# A nanobody against a MoaD/ThiS family protein

The surface our nanobody covered was a largely hydrophobic stretch of β-strand, bordered by loops, a short helix and the target's C-terminal tail. That target was a MoaD/ThiS family protein from a Deltaproteobacteria bacterium.

Target sequence: MKICVKVKVFSQAIPDQVELELEEGSSIETLHSRLKERLSQEGTTPKLNFLANTGSLIILLNGMSIYSLSGWETIVREGDEVSFLPMVAGG

Starting nanobody: QVQLQESGGGLVQPGGSLRLSCAASGLTSGVNIMSWYRQAPGKERELVATTFLREPYRQYADSVKGRFTISRDNAKNTVSLQMNSLKPEDTAVYYCNLLNVTDYLLLSYWGQGTQVTVSS

The two are predicted to dock like this:
């Protein structure tokens, strides 16, 4: 069973948007890995560096911090929106 | 126009306490995330604590866990940092930061900073 999840990557002020297909029951951790895999095929190194620095990411599921949920093990569902934000503000 | 105003810094002895405040004005809708950062002389700015204005999530740097508490007053769009058991290593300029996130845009705002000095 496949689900479709909308992803926003705020490596810049205006986010890049990507739609990912995942298996039903996928976690944020799985989504993060699949996003990096997808973007590596596009030659998008700055976004990959942004995503690789996991200690500096804020991750929202439908506007809510994943740490208010189950963290990296939080399950995503069909039609969910996941946003990756920088924790270290660059000004 | 979003503006941030820090207050509450000062000189305190080791083991003492201070409470910092950051008042945000001009906030718009979206997800608003407020953080405290600090910068000691000769060091890079580092994250101290963060909170969301509309949910209970809080995060702390390892060096301050158990001593510092971030709290918020949603009616006044204010966050505070209660700093207990202060050490000389906590000496720094403390900065308030706001991240505002909408569907289309992420914006970052900084306060002017407030000095905290821990010295006997």
């Amino acid at each position: 069973m496949k689900i479709c999840v909308k992803v926003k990557v705020f490596s810049q002020a205006i986010p890049d948007q990507v739609e990912l297909e995942l298996e039903e029951g996928s976690s944020i951790e799985t989504l993060h890995s699949r996003l990096k895999e997808r973007l590596s095929q596009e030659g998008t190194t700055p976004k990959l560096n942004f995503l690789a620095n996991t200690g500096s990411l804020i991750i929202l599921l439908n506007g809510m911090s994943i740490y208010s949920l189950s963290g990296w093990e939080t399950i995503v569902r069909e039609g969910d929106e996941v946003s990756f934000l920088p924790m270290v503000a660059g000004g | 126009q979003v503006q941030l105003q820090e207050s509450g810094g000062g000189l305190v002895q080791p083991g003492g306490s201070l409470r910092l405040s950051c008042a945000a004005s001009g906030l718009t809708s979206g997800v608003n995330i407020m953080s405290w950062y600090r910068q000691a002389p000769g060091k890079e700015r580092e994250l101290v604590a963060t909170t969301f204005l509309r949910e209970p999530y809080r995060q702390y740097a390892d060096s301050v866990k158990g001593r510092f508490t971030i709290s918020r007053d949603n009616a006044k769009n204010t966050v505070s940092l209660q700093m207990n058991s202060l050490k000389p290593e906590d000496t720094a300029v403390y900065y308030c930061n706001l991240l505002n996130v909408t569907d289309y845009l992420l914006l970052s705002y900084w306060g002017q900073g407030t000095q905290v000095t821990v010295s006997s």

All the structures and outcomes we'll see were computed, and none was measured. Numbering runs sequentially along each chain, without an antibody scheme.

At the outset, the binder's CDR1 lay on target I58, L60 and G63, and CDR2 reached across to target S65, Y67 and S68. CDR3 covered target K8, F10, A13, L85 and P86, while the framework met the tail at M87 and A89. A script chose the mutations, all in the binder, and each mutant was compared with the parent, the best design up to that point.

## E55->D and Y104->S

We began with E55->D in CDR2 and Y104->S in CDR3, a pair predicted to be neutral. The shorter aspartate still hydrogen-bonded to target S68 and the S65 backbone. Serine, like tyrosine, only grazed target A13, I14 and P15. The starting design remained the parent.

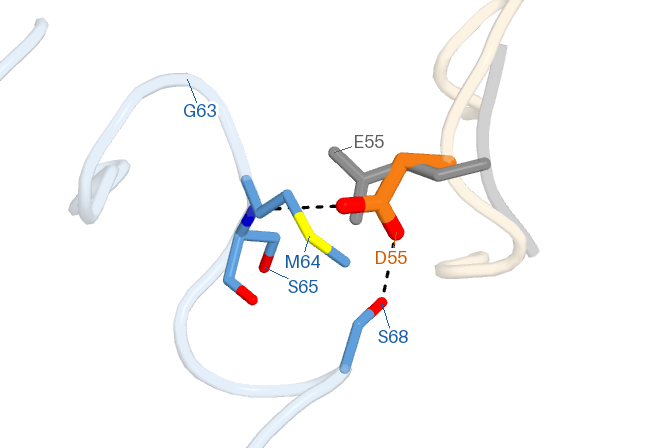
E55->D near target G63, M64, S65 and S68, with the old side chain gray, the new one orange and the target blue. Dashes in these pictures mark polar contacts in a single prediction; the text follows the consensus of the predictions, so the two can differ.

## V31->L and F52->Q

Next came V31->L in CDR1 and F52->Q in CDR2, predicted to impair binding. Both original residues had rested on target L60, and neither replacement did. Glutamine hydrogen-bonded to the target's G63 backbone, but binder E55 lost its bond to S65. A polar contact was perhaps poor payment for uncovering a leucine, and we kept the parent.

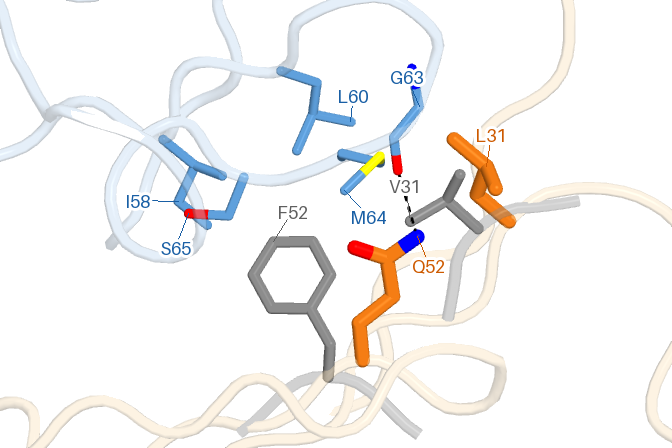
F52->Q and V31->L near target I58, L60, G63 and S65.

## R58->E and L99->R

R58->E in CDR2 with L99->R in CDR3 was predicted to stabilize the complex. Leucine had hardly touched the target, whereas arginine hydrogen-bonded to the backbone of target P86 and M87 and lay against A89. An extended tail offers exposed carbonyls, which suit arginine's long reach and donor-rich tip. Binder position 58 made no lasting contact either way, so arginine was the likelier cause. Both mutations entered the new parent.

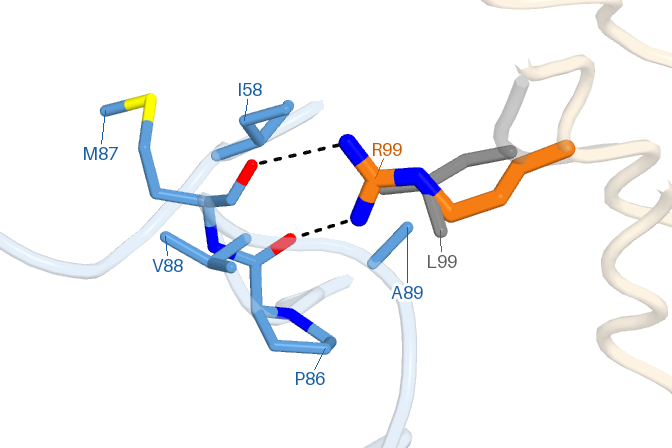
L99->R near target P86, M87, V88 and A89.

## F52->V and Y57->I

In CDR2, F52->V and Y57->I were predicted to destabilize the complex severely. Isoleucine kept tyrosine's contacts with target S65 and Y67, but valine lost phenylalanine's hold on target L60 and S65. Being hydrophobic was apparently not enough without the reach of a ring. The parent stood.

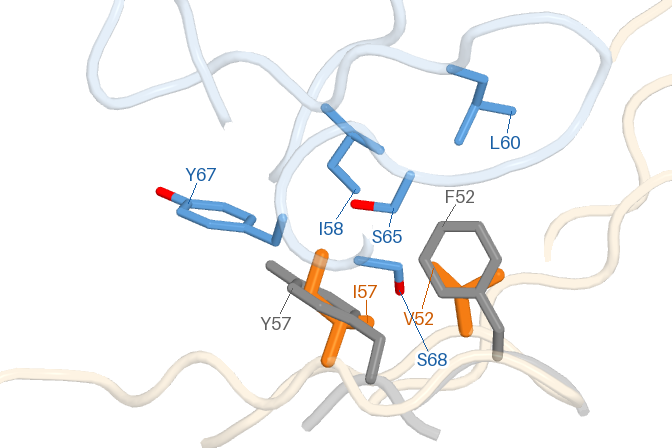
Y57->I and F52->V near target I58, L60, S65 and Y67.

## I33->L and V101->L

The mutant with I33->L in CDR1 and V101->L in CDR3 was far inferior by the score. In the parent, I33 skimmed target I58 and L85, and V101 sat on target F10 and L85. The mutant could not be placed reliably, so we had no new contacts to read. Leucine's different branching may have fitted badly at either site, and neither mutation was kept.

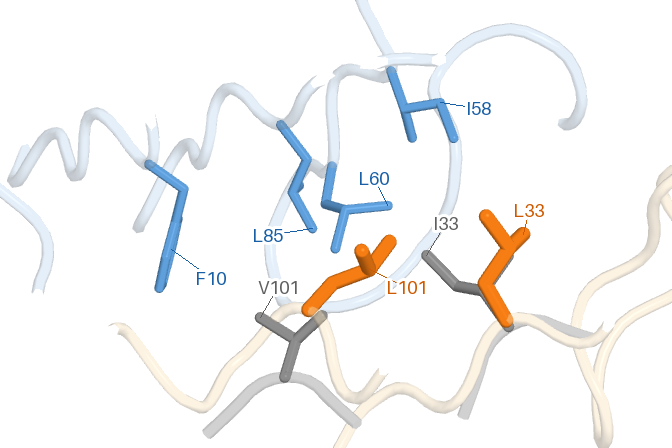
V101->L and I33->L, laid onto the parent's pose, near target F10, I58, L60 and L85.

## V31->T and Y104->S

Pairing V31->T with Y104->S was predicted to boost binding. Threonine, shaped much like valine, stayed on target L60 and added a hydrogen bond to the G63 backbone. Serine remained at the fringe. Elsewhere, binder V101 gained target L60, while binder D103 lost its salt bridge to target K8 and its proximity to the like-charged E81. Threonine offered the clearer explanation, though it was not tested alone, and we carried both forward.

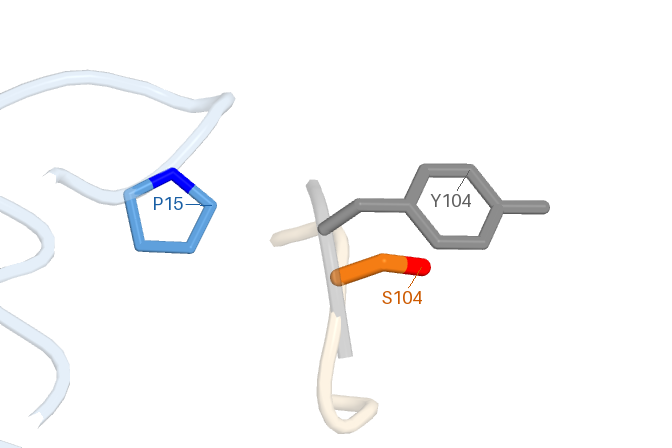
Y104->S beside target P15.

## S104->L and L106->R

Within CDR3, S104->L and L106->R were predicted to be strongly deleterious. L106 had nestled against target F10, A13 and L85, pairing its backbone with that of A13. Arginine held none of this, and binder L105 and W110 also lost their packing. Position 104 stayed marginal, so a charge facing that hydrophobic patch was the probable trouble. We discarded the mutant.

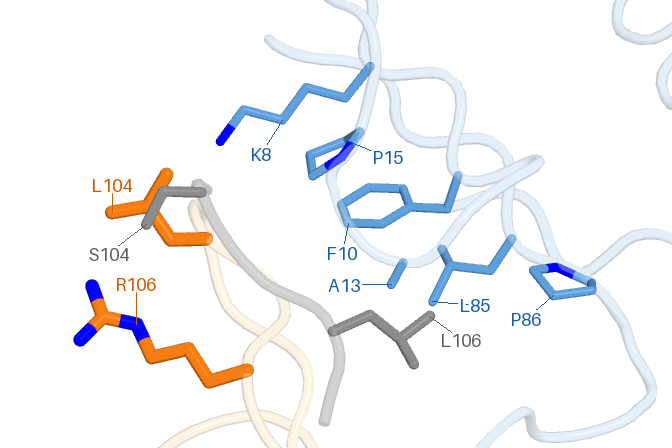
L106->R and S104->L near target K8, F10, A13 and L85.

## E55->D and R99->M

When E55->D was combined with R99->M, the mutant was predicted to diminish binding. Aspartate kept its hydrogen bonds but no longer leaned on target M64. Methionine still touched target A89, yet could not replace arginine's bonds to the P86 and M87 backbone. Since E55->D had appeared in a neutral pair, suspicion fell mainly on methionine. The parent was unchanged.

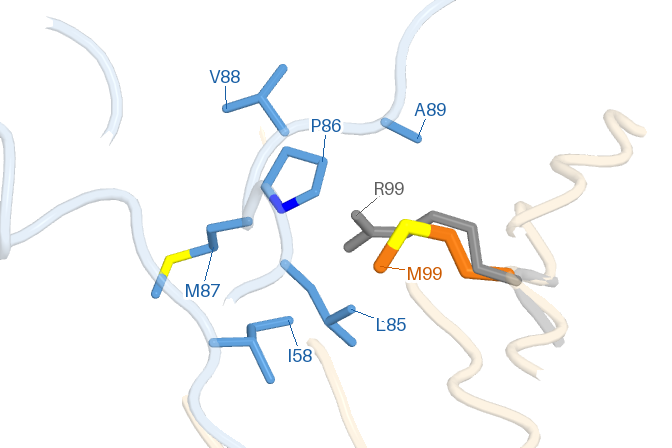
R99->M near target P86, M87, V88 and A89.

## E55->Q and P56->H

The CDR2 neighbors E55->Q and P56->H were together predicted to improve binding. Glutamine gave up target S68 but bonded to the backbone of G63 as well as S65, plausibly because an amide can donate as well as accept. Where proline had only brushed target S68, histidine bonded to it through its backbone and packed against Y67. Binder E58 also gained a backbone hydrogen bond to target Y67. We could not divide the credit, and both mutations joined the parent.

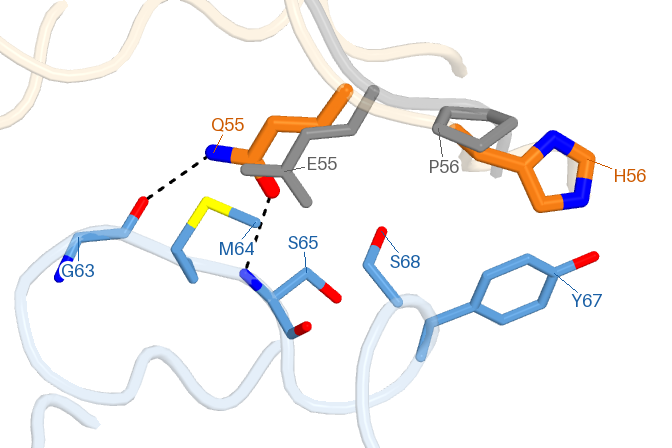
E55->Q and P56->H near target G63, M64, S65, Y67 and S68.

## Q55->M and L106->Y

Q55->M with L106->Y was predicted to impair binding greatly. Methionine lay on target M64 and S65 without glutamine's hydrogen bonds. Tyrosine kept leucine's contacts and added target P86, while binder L105 shifted from target A13 to I14. The larger ring may have strained CDR3, but the contacts did not explain so large a drop. We stayed with the parent.

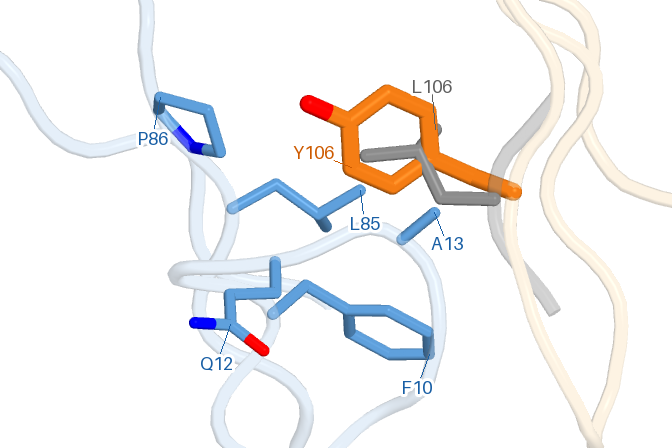
L106->Y near target F10, A13, L85 and P86.

## F52->G and S104->G

The glycine mutations F52->G and S104->G were predicted to be highly deleterious. Removing the ring erased its packing on target I58, L60 and S65, and binder E58 lost its bond to target Y67. Position 104 had little contact to lose, although glycine might have loosened the loop. The result again pointed toward F52, and neither mutation was retained.

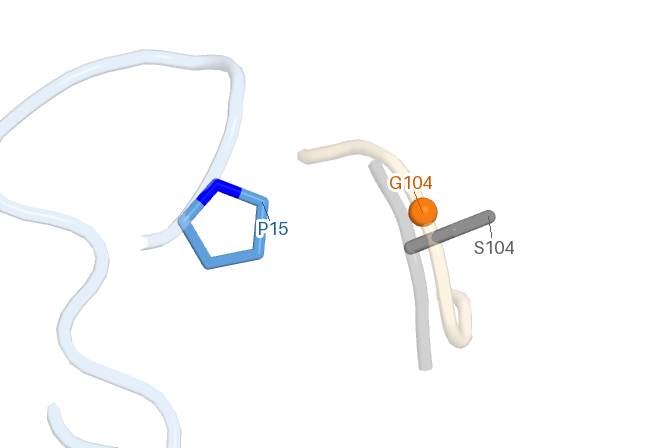
S104->G beside target P15.

## Y57->T and S104->Q

By the score, Y57->T with S104->Q was inferior. Threonine exchanged tyrosine's packing on target I58 and Y67 for a hydrogen bond to S68, and binder H56 lost its grip on Y67 and S68. Glutamine stayed peripheral. The ring at 57 may therefore have supported its neighbor too. The parent carried on.

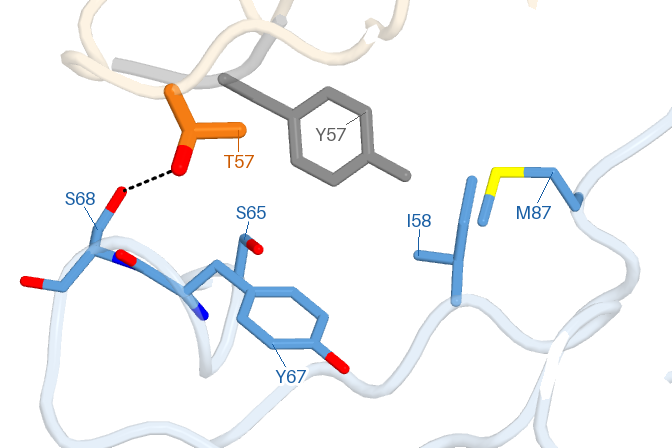
Y57->T near target I58, S65, Y67 and S68.

## T31->W and L105->F

Introducing T31->W and L105->F was predicted to destabilize the complex. Tryptophan touched target G63 but lost threonine's hydrogen bond and its contact with L60. Phenylalanine lay on target I14 instead of A13, and binder L106 also lost its packing on A13. Bulk seemed to displace useful contacts, even though binder D103 regained its salt bridge to target K8. We set this mutant aside.

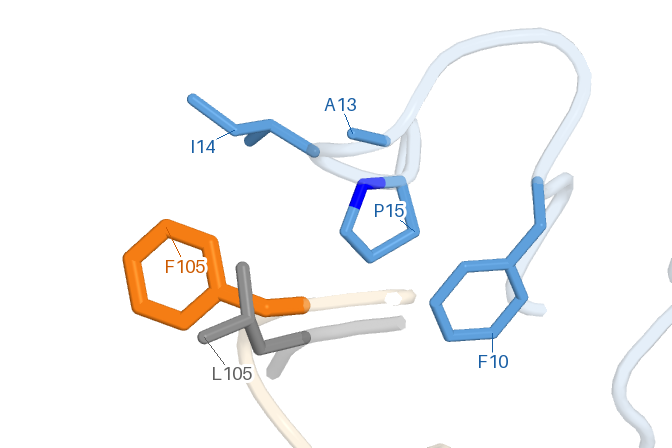
L105->F near target F10, A13, I14 and P15.

## Y57->F and E58->M

For Y57->F with E58->M, the prediction was essentially no change in binding. Phenylalanine stayed on target Y67 and traded I58 for M87, suggesting that tyrosine's hydroxyl was dispensable. Methionine preserved the bond to target Y67, which came from the binder's backbone and needed no acidic side chain. The parent kept its place.

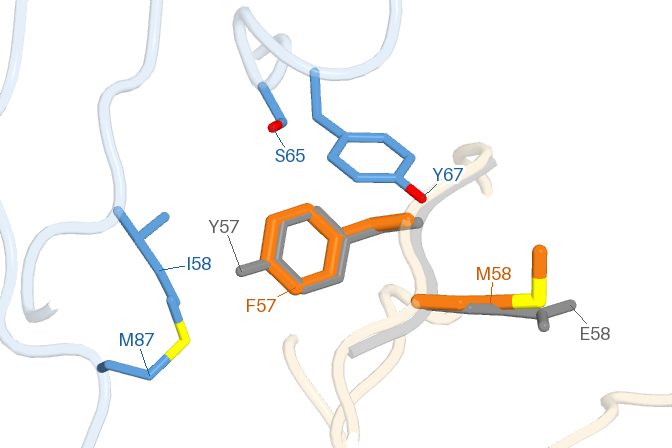
Y57->F and E58->M near target I58, S65, Y67 and M87.

## Q55->F and D103->S

Q55->F in CDR2 and D103->S in CDR3 were predicted to be neutral overall. Phenylalanine replaced glutamine's hydrogen bonds with packing on target M64 and S65. Serine kept the backbone bond to target K8 and added a hydrogen bond to E81, a natural partner for a hydroxyl. Either both mutations were tolerated or their effects cancelled, and we adopted neither.

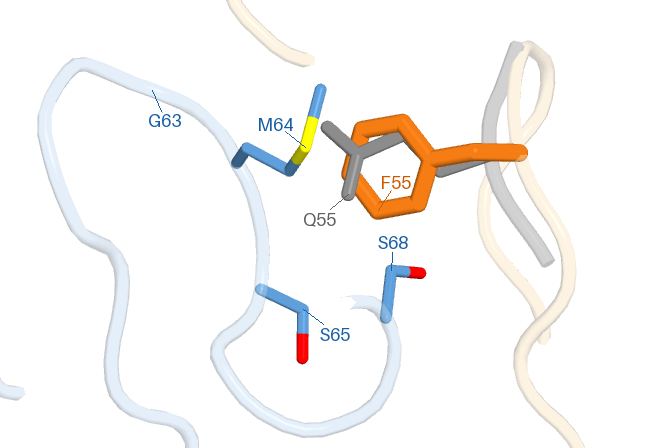
Q55->F near target G63, M64, S65 and S68.

## Y57->F and R99->K

Y57->F returned with R99->K, and this mutant was predicted to diminish binding sharply. Lysine kept the charge but merely grazed target P86, losing arginine's bonds to the tail. Phenylalanine stayed on target Y67, although binder H56 and E58 lost contacts there. Because Y57->F had been tolerated in another pair, the likely lesson was that arginine's shape and hydrogen bonding mattered beyond its charge. We retained the parent.

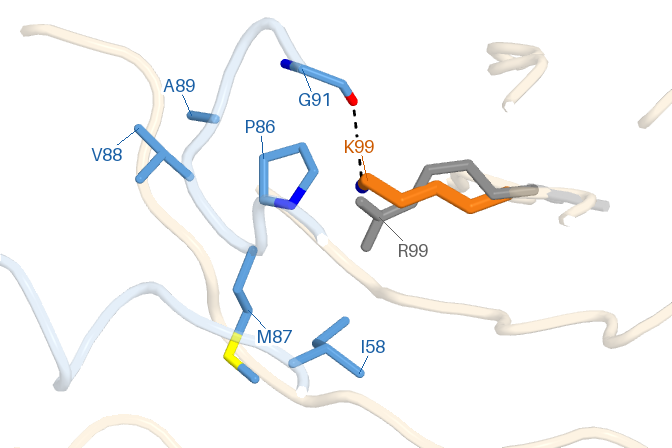
R99->K near target P86, M87, V88 and A89.

## E58->I and N97->L

E58->I, together with N97->L at the base of CDR3, was predicted to be deleterious. Isoleucine lost the backbone bond to target Y67 that methionine had preserved, perhaps because of its β-branching. Leucine, like asparagine, scarcely met target A89, but binder Y37 and R99 lost their packing there. Either site could have been responsible, and the parent stayed.

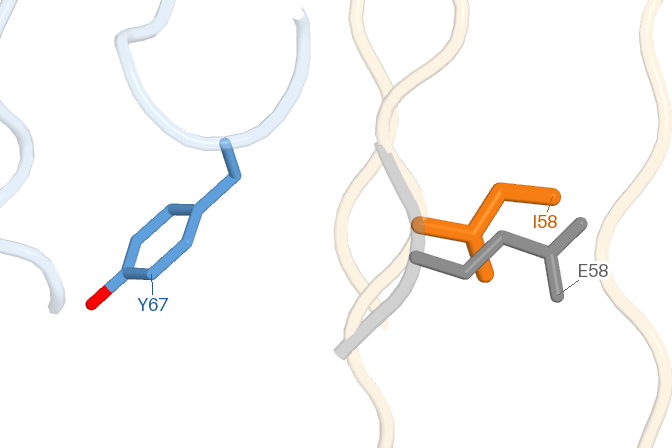
E58->I beside target Y67.

## T31->R and Y57->E

With T31->R and Y57->E, the mutant was markedly inferior by the score. Arginine touched target G63 but lacked threonine's hydrogen bond and L60 contact. Glutamate bonded to target S65 and S68 and still met Y67, yet neither it nor binder I33 now packed on target I58. Charged residues seemed poor covers for this hydrophobic surface, and we kept neither.

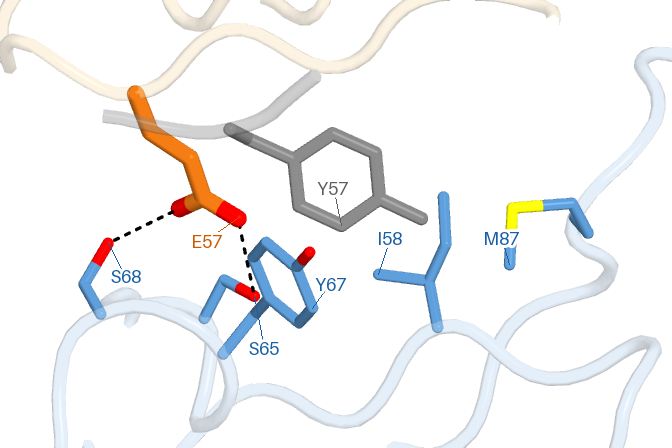
Y57->E near target I58, S65, Y67 and S68.

## Y57->D and N97->Y

Y57->D with N97->Y was predicted to destabilize the complex substantially. Aspartate hydrogen-bonded to target S68 and the S65 backbone, and the new tyrosine to the A89 backbone. However, position 57 left target I58 and Y67, binder I33 left I58, and binder H56 and E58 lost contacts with Y67. New hydrogen bonds apparently could not repay the lost packing, so the parent remained.

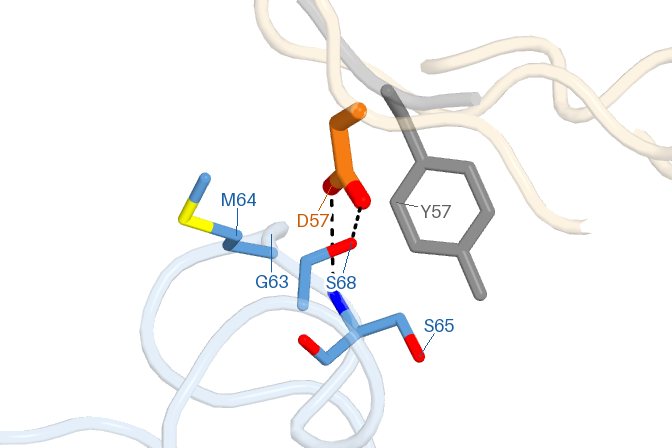
Y57->D near target G63, M64, S65 and S68, with the parent laid onto the mutant's pose.

## The design and its target

The best design overall carried V31->T, E55->Q, P56->H, R58->E, L99->R and Y104->S. It was far superior to the start by the score, and its interface was predicted with confidence.

Final nanobody: QVQLQESGGGLVQPGGSLRLSCAASGLTSGTNIMSWYRQAPGKERELVATTFLRQHYEQYADSVKGRFTISRDNAKNTVSLQMNSLKPEDTAVYYCNLRNVTDSLLLSYWGQGTQVTVSS

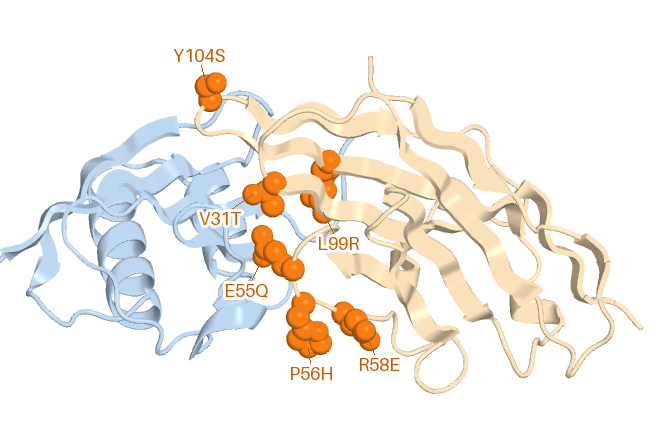
The whole final complex, with the target pale blue, the binder pale orange and the side chains that differ from the start as orange spheres.

So what did this target want? Mutations came in pairs, so the answer for any one position remains an inference. The predictions favored a hydrophobic core, with binder F52 over target I58 and L60, an aromatic ring at 57 against target Y67, and I33, V101, L105 and L106 covering the surface from target I58 to F10, A13 and L85.

Around that core, they favored hydrogen bonds to the target's backbone: a small threonine at binder 31 for target G63, and arginine at 99 for P86 and M87. Binder Q55 and H56 suited the target's G63 to S68 stretch, while framework Y37, L47 and W110 held the tail. Binder positions 55, 58, 103 and 104 appeared to allow some variety.

The predictions argued against shrinking F52, placing small polar or acidic residues at 57, enlarging 31, putting arginine or tyrosine at 106, or replacing R99, even with lysine. Above all, they favored adding hydrogen bonds where the hydrophobic packing could stay intact.